# Mutational analysis of a designed minibinder against phosphohistidine phosphatase SixA

## The starting design and its pose

The target is the phosphohistidine phosphatase SixA from a Clostridiaceae bacterium, an enzyme that removes phosphate from phosphorylated histidine.

Target sequence: MQLILFRHGIAEDLKPDTTDDERHLTVRGIHRLRDELPGLRRLLDRAAPLAVWSSPLCRALETAQILADEIGPVEVRTVRAILDGDLDELLRLAACLDPNTQLIVVGHEPTLGIWSQAMTGVALPFKKASAAAIEWTDSQAPRGQLVWFCQPRTLRCLK

Starting binder sequence: MSKEERTAYYRRILRRYNREYQEALDAGDDKRASRILRKIIAVTRKMKREGLKPNFVSMLYRG

Predicted structure:
């Protein structure tokens, strides 16, 4: 299984009269994210099954839906373990998928950096819309091999 | 310190570190971002050894 950790796109700043859950992607964030998607598609195996899971927060769901529309068709699933930072629960759920699945996980920092360290031994600092692919072959252990890590600029250049 | 007091202490440190981490990432200061991320990981490992939980939801300020 390939696990693709993806940090949500550029979102609105938190304002005094809004909650964190109400922070949406900015217009600039949407445009930059869409500019990355051709590059991300080149790193995917078109013959393998695709799944897209997201944190329930608006900025993550919006990112996940844009990914799903461009790369799919695929339905976005919300998974609370992504919001809670629960890697063990995430991997338990992922182990139920087809072992050839490419699973895109749309989440947040510092959680993704912590997970990259836990799975690969490398603490990856995710900018908004950064992505990393981890090959996870042992469903009984949270250990994987880092395949690639791409910043947004890199994904835009891979077109 | 009680378990609850230690948890609150560590979570306060993690929120501060996460704010600094997000600022470093936004500024493109990759060296500083990597240093802070390693501090966050060290605190979360220490909390785990003490049977404490970091509460990642409270750390999501600015994403």
């Amino acid at each position: 299984m390939q696990l693709i950790l993806f940090r949500h796109g550029i979102a609105e700043d938190l304002k005094p009269d809004t909650t964190d859950d109400e922070r949406h992607l900015t217009v600039r964030g949407i445009h930059r994210l869409r500019d990355e998607l051709p590059g991300l598609r080149r790193l995917l195996d078109r013959a393998a099954p695709l799944a897209v899971w997201s944190s329930p927060l608006c900025r993550a769901l919006e990112t996940a839906q844009i990914l799903a529309d461009e790369i799919g068709p695929v339905e976005v699933r919300t998974v609370r373990a992504i919001l809670d930072g629960d890697l063990d629960e995430l991997l338990r759920l992922a182990a139920c998928l087809d072992p050839n699945t490419q699973l895109i996980v749309v989440g947040h920092e510092p959680t993704l950096g912590i997970w990259s360290q836990a799975m690969t031994g490398v603490a990856l600092p995710f900018k908004k819309a950064s992505a990393a692919a981890i090959e996870w072959t042992d469903s009984q252990a949270p250990r994987g091999q880092l395949v690639w890590f791409c910043q947004p600029r890199t994904l835009r250049c891979l077109k | 310190m009680s378990k609850e007091e230690r948890t609150a202490y560590y979570r306060r440190i993690l929120r501060r570190y996460n704010r600094e981490y997000q600022e470093a990432l936004d500024a493109g200061d990759d060296k500083r971002a990597s240093r802070i991320l390693r501090k966050i990981i060290a605190v979360t490992r220490k909390m785990k050894r003490e049977g404490l939980k970091p509460n990642f939801v409270s750390m999501l300020y600015r994403g």

Every structure and every binding outcome described here is computed; none is measured.

The binder is a 63-residue minibinder of three helices with a short C-terminal tail. In the modelled pose, helix 1 lies along the target's Glu109-Pro110 and Pro125-Phe126 loops. There, binder Tyr21 hydrogen-bonds to Glu109, Gln22 reaches Arg7 and the backbone of Glu109, and Leu25 covers Pro125 and Phe126. Helix 2 places Leu37, Ile40 and Ile41 over a nonpolar surface formed by Pro110, Gly113, Ile114 and Ala123. Helix 3 sets Phe56 against Asp84, Gly85 and Ile114, with Val57 and Leu60 near Leu83. Tail residue Tyr61 touches Leu14.

Each mutant below is built on the working design, meaning the best-ranked design at that point, and is compared with it.

## 1. Tyr21Ile, Asp26Pro, Arg45Gln, Phe56His

Four mutations are combined. Tyr21 hydrogen-bonds to target Glu109 and rests on Pro110 and Pro125, while Phe56 covers Asp84, Gly85 and Ile114. Asp26 and Arg45 only graze Lys128 and Gln117. The mutant ranks far worse, and the starting sequence remains the working design. The model places none of the new side chains reliably. One likely contributor is Ile21, whose hydrocarbon side chain cannot replace the hydrogen bond to Glu109.

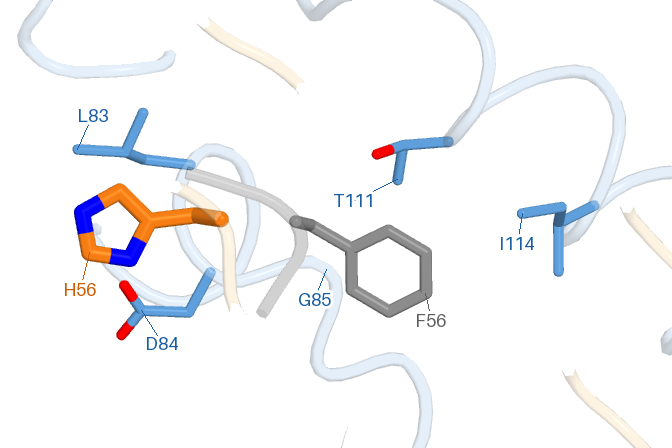
Close-up of Phe56His, laid onto the earlier design's pose, near target Asp84, Gly85 and Ile114; the old side chain is gray, the new one orange and target residues blue. These views use one predicted model apiece and draw its polar contacts as dashes; the text goes by what most predictions agree on, which may be fewer bonds.

## 2. Leu25Trp, Arg62Ser

Leu25, on helix 1, packs against target Pro125 and Phe126. Arg62, in the tail, lies at the margin of contact with Arg7, Asp20, Arg23 and Lys128. Replacing both is computed to be strongly unfavorable, so neither mutation is kept. No dependable pose is available to show where Trp25 or Ser62 would go. The much larger tryptophan may simply be too bulky for the space leucine fills.

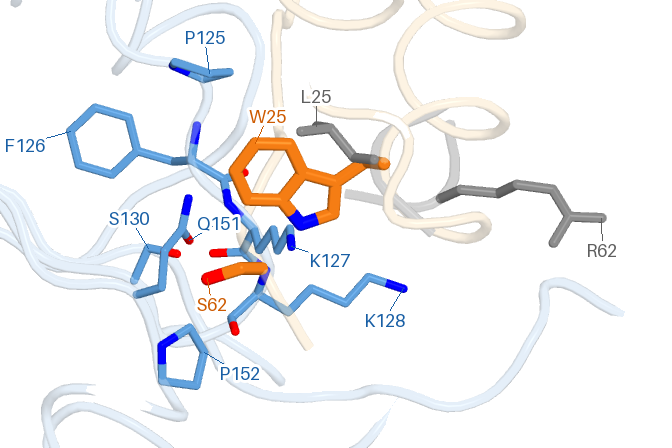
Close-up of Leu25Trp and Arg62Ser, laid onto the earlier design's pose, with target Pro125, Phe126 and Lys128 among the residues drawn.

## 3. Asp26Gln, Leu37Ile, Arg45Tyr, Phe56Gln

Leu37 sits on helix 2 against target Gly113, Ala123 and Pro125, and Phe56 on helix 3 against Asp84, Gly85 and Ile114. Asp26 and Arg45 are peripheral, near Lys128 and Gln117. By the score this mutant is far inferior, and the working design is unchanged. Its modelled interface is too uncertain to assign new contacts. Gln56 probably contributes to the loss, since it puts a polar amide where an aromatic ring had met Ile114.

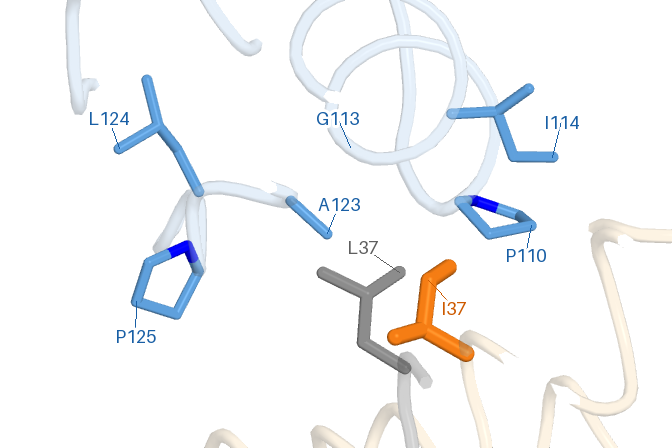
Close-up of Leu37Ile, with target Gly113, Ala123 and Pro125 among the residues drawn.

## 4. Ala33Trp, Arg62Gly

Ala33, on helix 2, is too small to do more than brush target Pro125. Arg62 again has only marginal contacts, with Arg7, Asp20, Arg23 and Lys128. Together the two changes are predicted to improve binding, and both enter the working design. Trp33 now lies across Ala123, Leu124 and Pro125, while Gly62 stays loosely near Asp20 and Arg23. In exchange, Tyr21 loses Pro125, Leu25 loses Phe126, and the salt bridge from Asp30 to Lys127 disappears. The broad nonpolar surface of tryptophan plausibly outweighs these losses, although the pair does not separate its effect from that of Gly62.

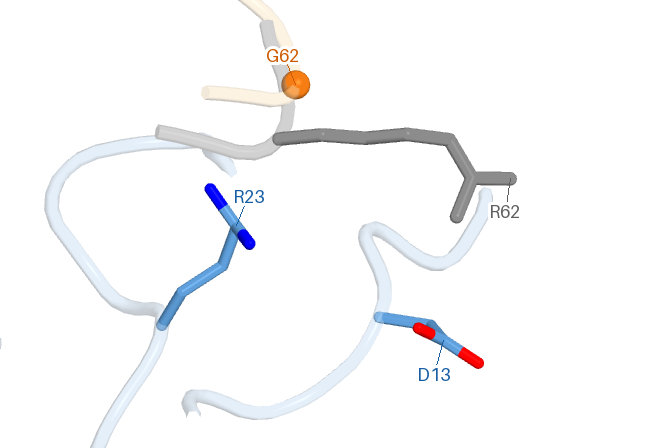
Close-up of Arg62Gly, with target Asp13 and Arg23.

## 5. Asn18Tyr, Leu60Asn

Asn18, on helix 1, rests on target Pro110. Leu60, near the end of helix 3, packs against His108. Predicted affinity decreases sharply with this pair, and the mutations are dropped. Neither new side chain has a trustworthy position in the model. Asn60 is polar where leucine offered a nonpolar surface, which may explain part of the penalty.

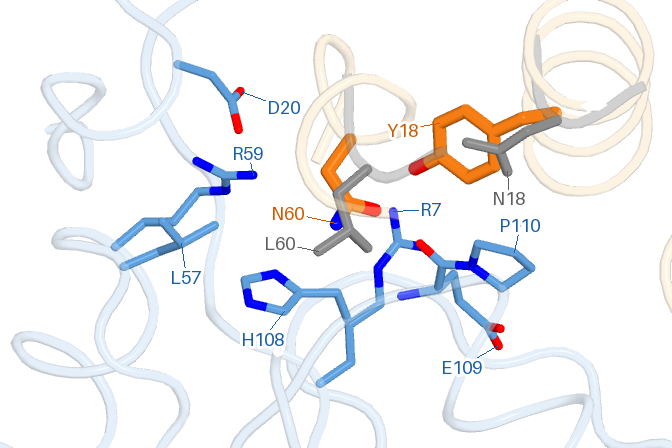
Close-up of Leu60Asn and Asn18Tyr, with target Arg59, His108 and Pro110 among the residues drawn.

## 6. Asn18Met, Leu25Gln

The same helix 1 surface is changed again: Asn18 touches target Pro110 and Leu25 covers Pro125. The double mutant ranks far worse and is not carried forward. Here the new contacts can be read. Met18 keeps Pro110, and the Gln25 side chain hydrogen-bonds to Arg7 and to the backbone of Phe126. However, Gln25 no longer packs against Pro125, Gln22 loses its own bond to Arg7, and Trp33 exchanges Ala123 for Lys127. The new polar contacts seemingly fail to repay the lost nonpolar packing.

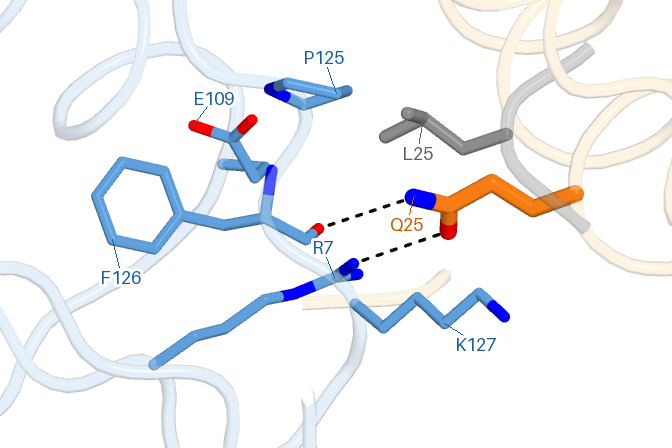
Close-up of Leu25Gln, with target Arg7, Pro125 and Phe126 among the residues drawn.

## 7. Phe56Leu, Met59Leu

Both mutations are on helix 3. Phe56 covers target Asp84, Gly85 and Ile114, whereas Met59 has only slight contact with Pro110. The mutant is level with the working design by the score, so the existing sequence is retained. Leu56 makes only light contact with Thr111 and Ile114, and Leu59 has no lasting target contact. These reduced contacts do not explain the unchanged rank; perhaps it helps that both replacements remain nonpolar.

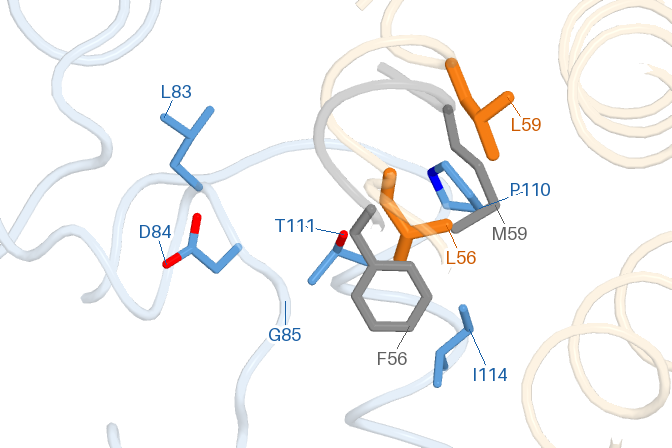
Close-up of Phe56Leu and Met59Leu, with target Asp84, Pro110 and Ile114 among the residues drawn.

## 8. Asn18Val, Leu25Gln, Leu37Phe, Val57Ala

Before mutation, Asn18 touches target Pro110, Leu25 Pro125, Leu37 Gly113 and Val57 Leu83. The combination is predicted to impair binding severely, and the working design stands. Val18 and Ala57 keep their partners, and Phe37 spreads over Gly113, Ile114 and Ala123. Gln25 bonds to the backbone of Phe126 but gives up Pro125, while Phe56 leaves Asp84 and Gly85 for Pro110. The polar replacement at 25 is a reasonable suspect, though four simultaneous changes prevent a firm assignment.

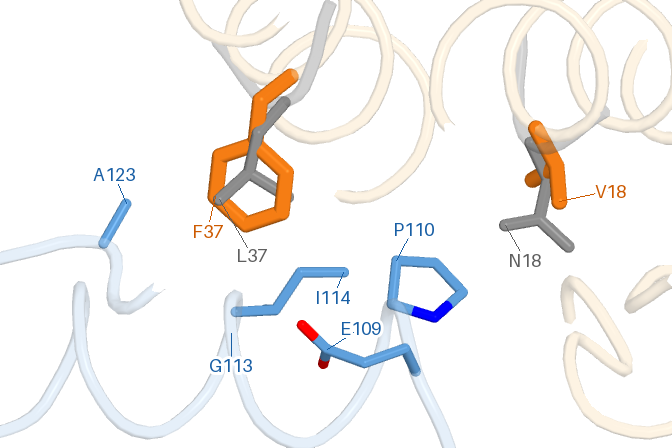
Close-up of Leu37Phe and Asn18Val, with target Pro110, Gly113 and Ala123 among the residues drawn.

## 9. Gln22Asn, Leu25Arg, Met59Trp, Leu60His

Gln22 hydrogen-bonds to target Arg7, Leu25 packs on Pro125, Met59 skims Pro110, and Leu60 meets His108. Changing all four is computed to be highly unfavorable, and none of the mutations is adopted. The model gives no reliable arrangement for the new residues. Arg25 would bring positive charge close to the target's Lys127-Lys128 segment, so repulsion may contribute.

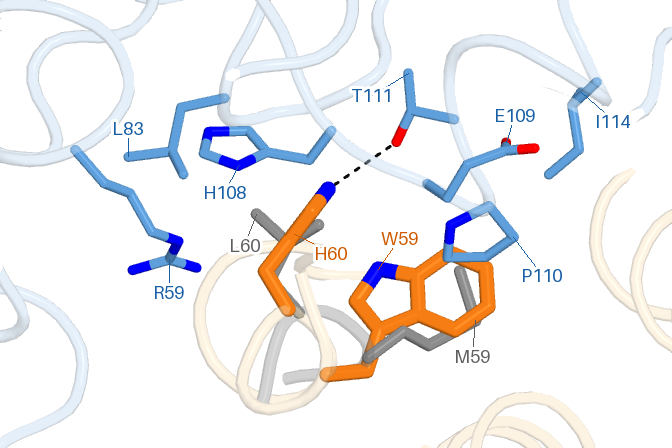
Close-up of Leu60His and Met59Trp, with target Arg59, His108 and Pro110 among the residues drawn.

## 10. Asn18His, Phe56Leu, Val57Leu, Gly62Asp

Asn18 contacts target Pro110, Phe56 contacts Asp84, Gly85 and Ile114, and Val57 contacts Leu83. Gly62 is only loosely near Asp20 and Arg23. This mutant ranks far below the working design, which is left as it was. No new contact can be assigned with confidence. Asp62 would put a negative charge near Asp20, but Arg23 is also close, so charge alone does not settle the cause.

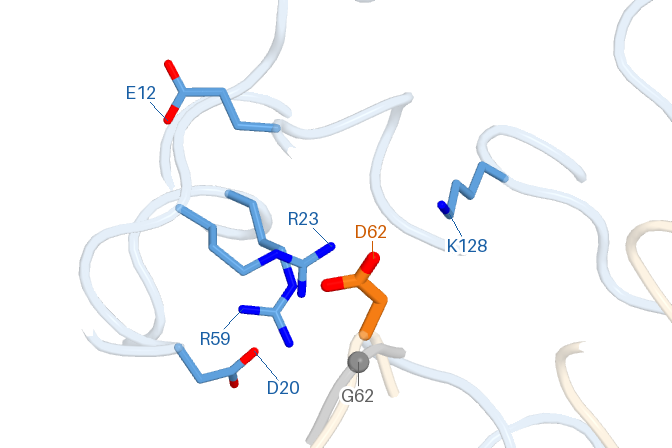
Close-up of Gly62Asp, laid onto the earlier design's pose, with target Asp20, Arg23 and Lys128 among the residues drawn.

## 11. Gln22Met, Ile40Val

Gln22 holds target Arg7 through a hydrogen bond, and Ile40, on helix 2, packs against Pro110. The two replacements make the design far inferior by the score, and both are discarded. Their modelled positions are unreliable. Methionine lacks the amide that lets glutamine bond to Arg7, a likely part of the cost.

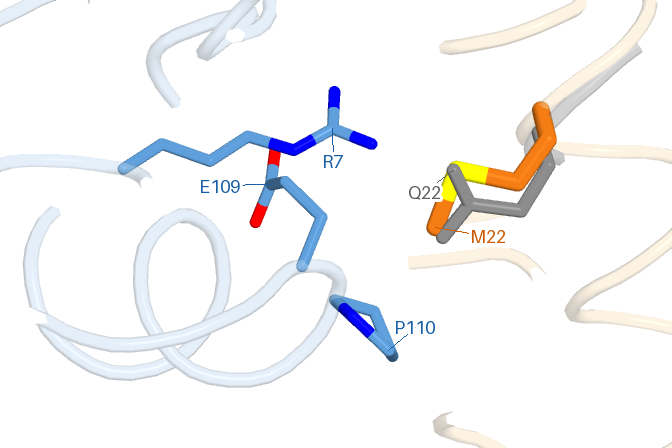
Close-up of Gln22Met, with target Arg7, Glu109 and Pro110.

## 12. Tyr21Leu, Ile40Trp, Leu60Lys, Gly62Glu

Tyr21 hydrogen-bonds to target Glu109 and also covers Pro110, which Ile40 touches from helix 2. Leu60 packs on His108, and Gly62 lies loosely by Asp20 and Arg23. Predicted affinity decreases greatly, leaving the working design in place. The new contacts cannot be resolved. As with isoleucine at this position, Leu21 has no group to bond with Glu109, which may account for some of the loss.

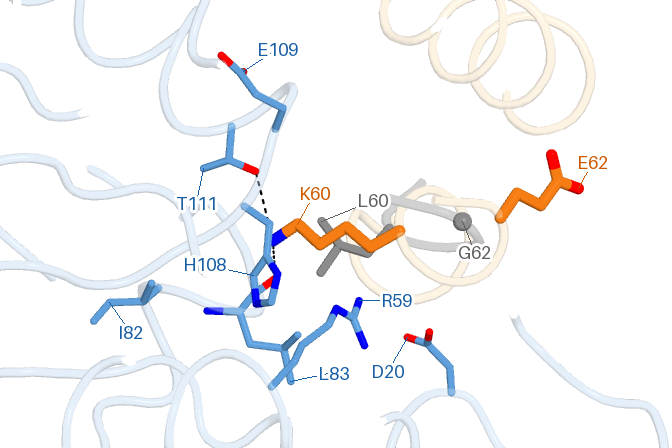
Close-up of Leu60Lys and Gly62Glu, with target Asp20, Arg59 and His108 among the residues drawn.

## 13. Gln22Phe, Leu25Ile

This pair returns to helix 1, where Gln22 bonds to target Arg7 and Leu25 packs on Pro125. It ranks far worse, so glutamine and leucine are retained. Neither replacement is placed reliably. Phe22 cannot supply glutamine's side-chain hydrogen bond, a plausible contributor, but the separate effect of Ile25 remains unknown.

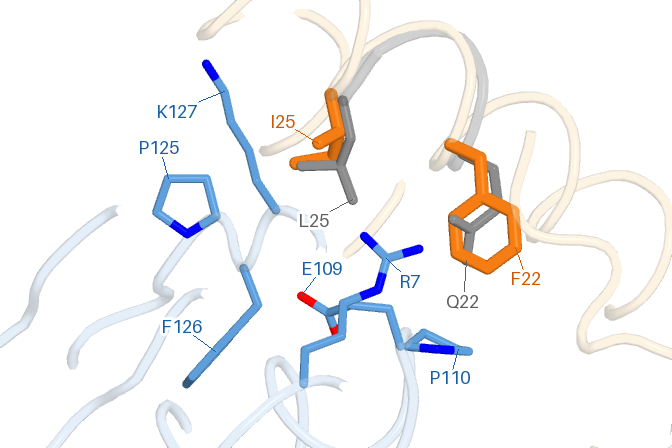
Close-up of Leu25Ile and Gln22Phe, with target Arg7, Pro125 and Phe126 among the residues drawn.

## 14. Tyr21His, Leu37Phe, Phe56Tyr, Leu60Met

Tyr21 bonds to target Glu109 and covers Pro110; Leu37 touches Gly113; Phe56 covers Asp84, Gly85 and Ile114; Leu60 packs on His108. The combined mutant is predicted to impair binding by a wide margin and is set aside. His21 still rests on Glu109 but loses the hydrogen bond. Phe37 reaches Pro110, Gly113, Ile114 and Ala123, whereas Tyr56 has no stable target contact and Met60 merely approaches Arg23. The larger ring at 37 apparently cannot offset the contacts lost elsewhere.

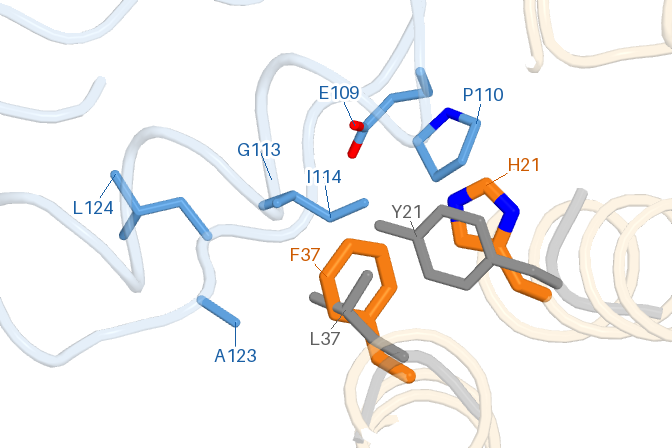
Close-up of Leu37Phe and Tyr21His, with target Glu109, Gly113 and Ala123 among the residues drawn.

## 15. Met59Gln, Tyr61Lys

Met59 makes slight contact with target Pro110, and Tyr61, in the tail, packs against Leu14. With both replaced, the mutant ranks better, and Gln59 and Lys61 join the working design. Gln59 now touches Leu83, and Lys61 keeps Leu14. Nearby, Asn55 gains Asp84, Val57 gains Pro110, and the Ser58 side chain bonds to the backbone of Leu83, although Phe56 gives up Asp84, Gly85 and Ile114. A positive charge at 61 probably suits the neighborhood of target Asp20, but the two mutations are not separated.

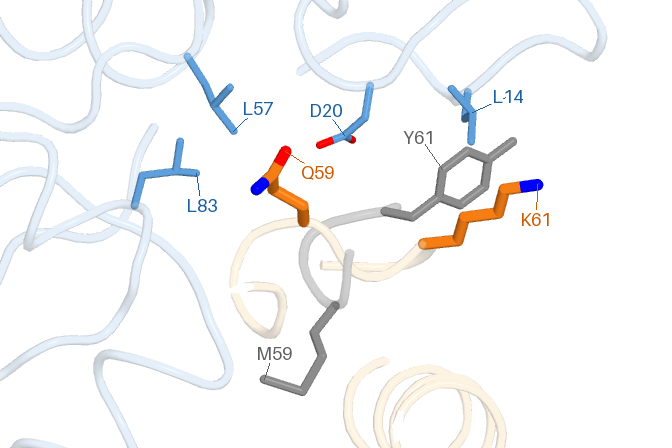
Close-up of Met59Gln and Tyr61Lys, with the old binder laid onto the new pose and target Leu14, Asp20 and Leu83 among the residues drawn.

## 16. Ile36Leu, Arg38Asn, Gln59Leu, Gly63Gln

Ile36 and Arg38, on helix 2, have no steady target contact. Gln59 touches target Leu83, and the backbone of Gly63 hydrogen-bonds to Arg7. The four mutations together are computed to be favorable, and all are carried forward. The whole pose shifts. Leu36 remains without contact, Asn38 lightly meets Ala123, Leu59 lightly meets Pro110, and the backbone of Gln63 bonds to Arg23 and Arg59. Gln22 regains the backbone of Glu109, Leu25 adds Lys127, and Leu37 adds Ala123, while Tyr21 loses Pro110 and Trp33 loses Ala123 and Leu124. With so much moving at once, the contacts do not identify which mutation is responsible.

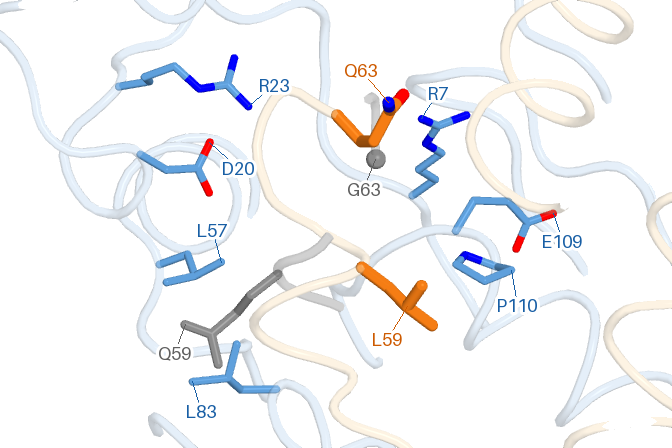
Close-up of Gly63Gln and Gln59Leu, with target Arg23, Leu83 and Pro110 among the residues drawn.

## 17. Asn18Lys, Gln22Asn, Leu25Lys, Lys61Arg

Asn18 rests on target Pro110. Gln22 bonds to Arg7 and the backbone of Glu109, Leu25 packs on Pro125 and Lys127, and Lys61 touches Leu14 and Asp20. The mutant is far inferior by the score, and the working design is kept. Lys18 and Asn22 lose steady contact, and Tyr21 loses Glu109. Arg61 preserves both partners of Lys61, and Leu37 and Ile41 gain some packing. Lys25, however, lies close to Lys128, where repulsion between like charges is a likely problem.

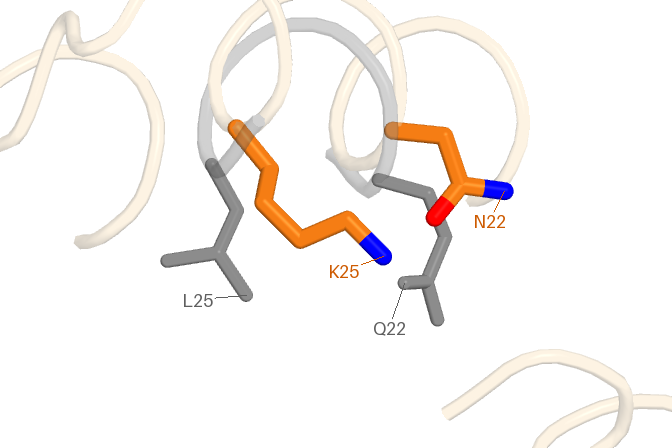
Close-up of Leu25Lys and Gln22Asn, with the old binder laid onto the new pose and no target residue close enough to be drawn.

## 18. Asn18Ser, Gln22Asn

The same two helix 1 positions, touching target Pro110 and bonding to Arg7 and Glu109, receive smaller polar residues. The result is essentially equal to the working design, which is therefore retained. Ser18 still rests on Pro110. Asn22 keeps the Arg7 bond but loses the one to the backbone of Glu109. Tyr21 gains Pro110 and Leu37 gains Gly113, while binder Lys48 loses its salt bridge with Asp88. Asparagine retains glutamine's amide on a shorter chain, which may explain why the Arg7 bond survives.

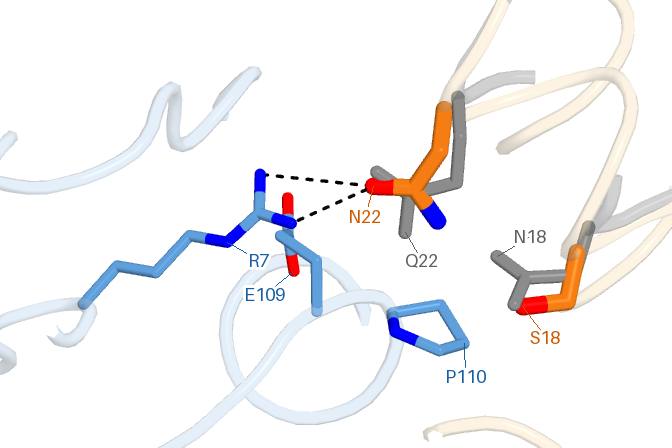
Close-up of Gln22Asn and Asn18Ser, with target Arg7, Glu109 and Pro110.

## 19. Leu37Ala, Leu59Gln

Leu37 packs on target Ala123, and Leu59 lies lightly against Pro110. Replacing them is predicted to impair binding greatly, and both leucines stay. Ala37 barely reaches Ala123, and Gln59 finds no steady partner. Tyr21 regains Pro110 and Trp33 regains Ala123 and Leu124, but Ile40 loses Pro110 and Ile41 loses Ile114. The small alanine side chain probably leaves too little nonpolar surface at 37.

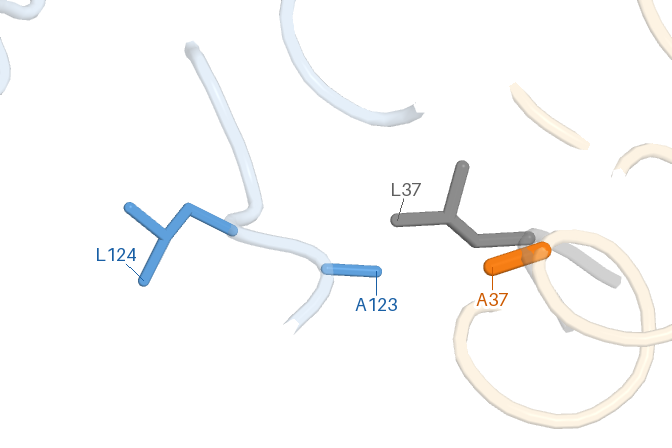
Close-up of Leu37Ala, with target Ala123 and Leu124.

## The best-ranked design

The best design overall is the one that gained Ile36Leu, Arg38Asn, Gln59Leu and Gly63Gln. Relative to the start it carries Ala33Trp, Ile36Leu, Arg38Asn, Met59Leu, Tyr61Lys, Arg62Gly and Gly63Gln, and its predicted binding is far better.

Final binder sequence: MSKEERTAYYRRILRRYNREYQEALDAGDDKRWSRLLNKIIAVTRKMKREGLKPNFVSLLKGQ

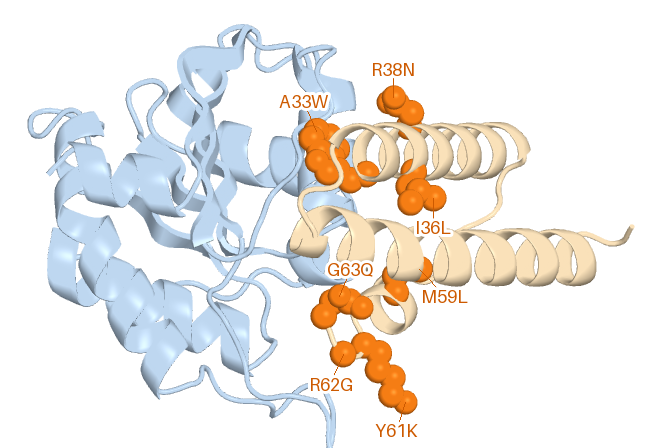
The whole final complex, with the target pale blue, the binder pale orange and the side chains that differ from the start shown as orange spheres.

## What this target wants from a binder

The predictions favor a nonpolar core with a few well-placed polar contacts around it. On helix 1, leucine at 25 suits target Pro125: tryptophan, isoleucine, glutamine, arginine and lysine all appear in far worse mutants, though never alone. Positive charge there looks especially risky beside Lys127 and Lys128. Tyr21 is best kept for its hydrogen bond to Glu109, and position 22 favors a side-chain amide that can reach Arg7. Asparagine is tolerated there alongside Ser18, but not in two larger combinations. Position 18 accepts serine in that same pair.

On helix 2, Trp33 offers a broad surface to Pro125, and Leu37, Ile40 and Ile41 cover the nonpolar patch around Ile114 and Ala123. No replacement tried at 37 or 40 ranks well, although each came with other changes. On helix 3, position 56 favors a nonpolar side chain, with leucine matching phenylalanine in one pair, and Val57 and Leu60 are best left intact. Position 59 is more permissive, since both glutamine and leucine occur in improved designs.

In the tail, lysine at 61 fits beside Leu14 and Asp20, and glycine at 62 is preferable to the acidic residues, which appear only in far worse combinations. The changes to avoid, by these predictions, are polar or charged residues in the nonpolar core and the loss of the hydrogen bonds to Arg7 and Glu109. Because most mutations were tested together, these remain tendencies rather than isolated effects.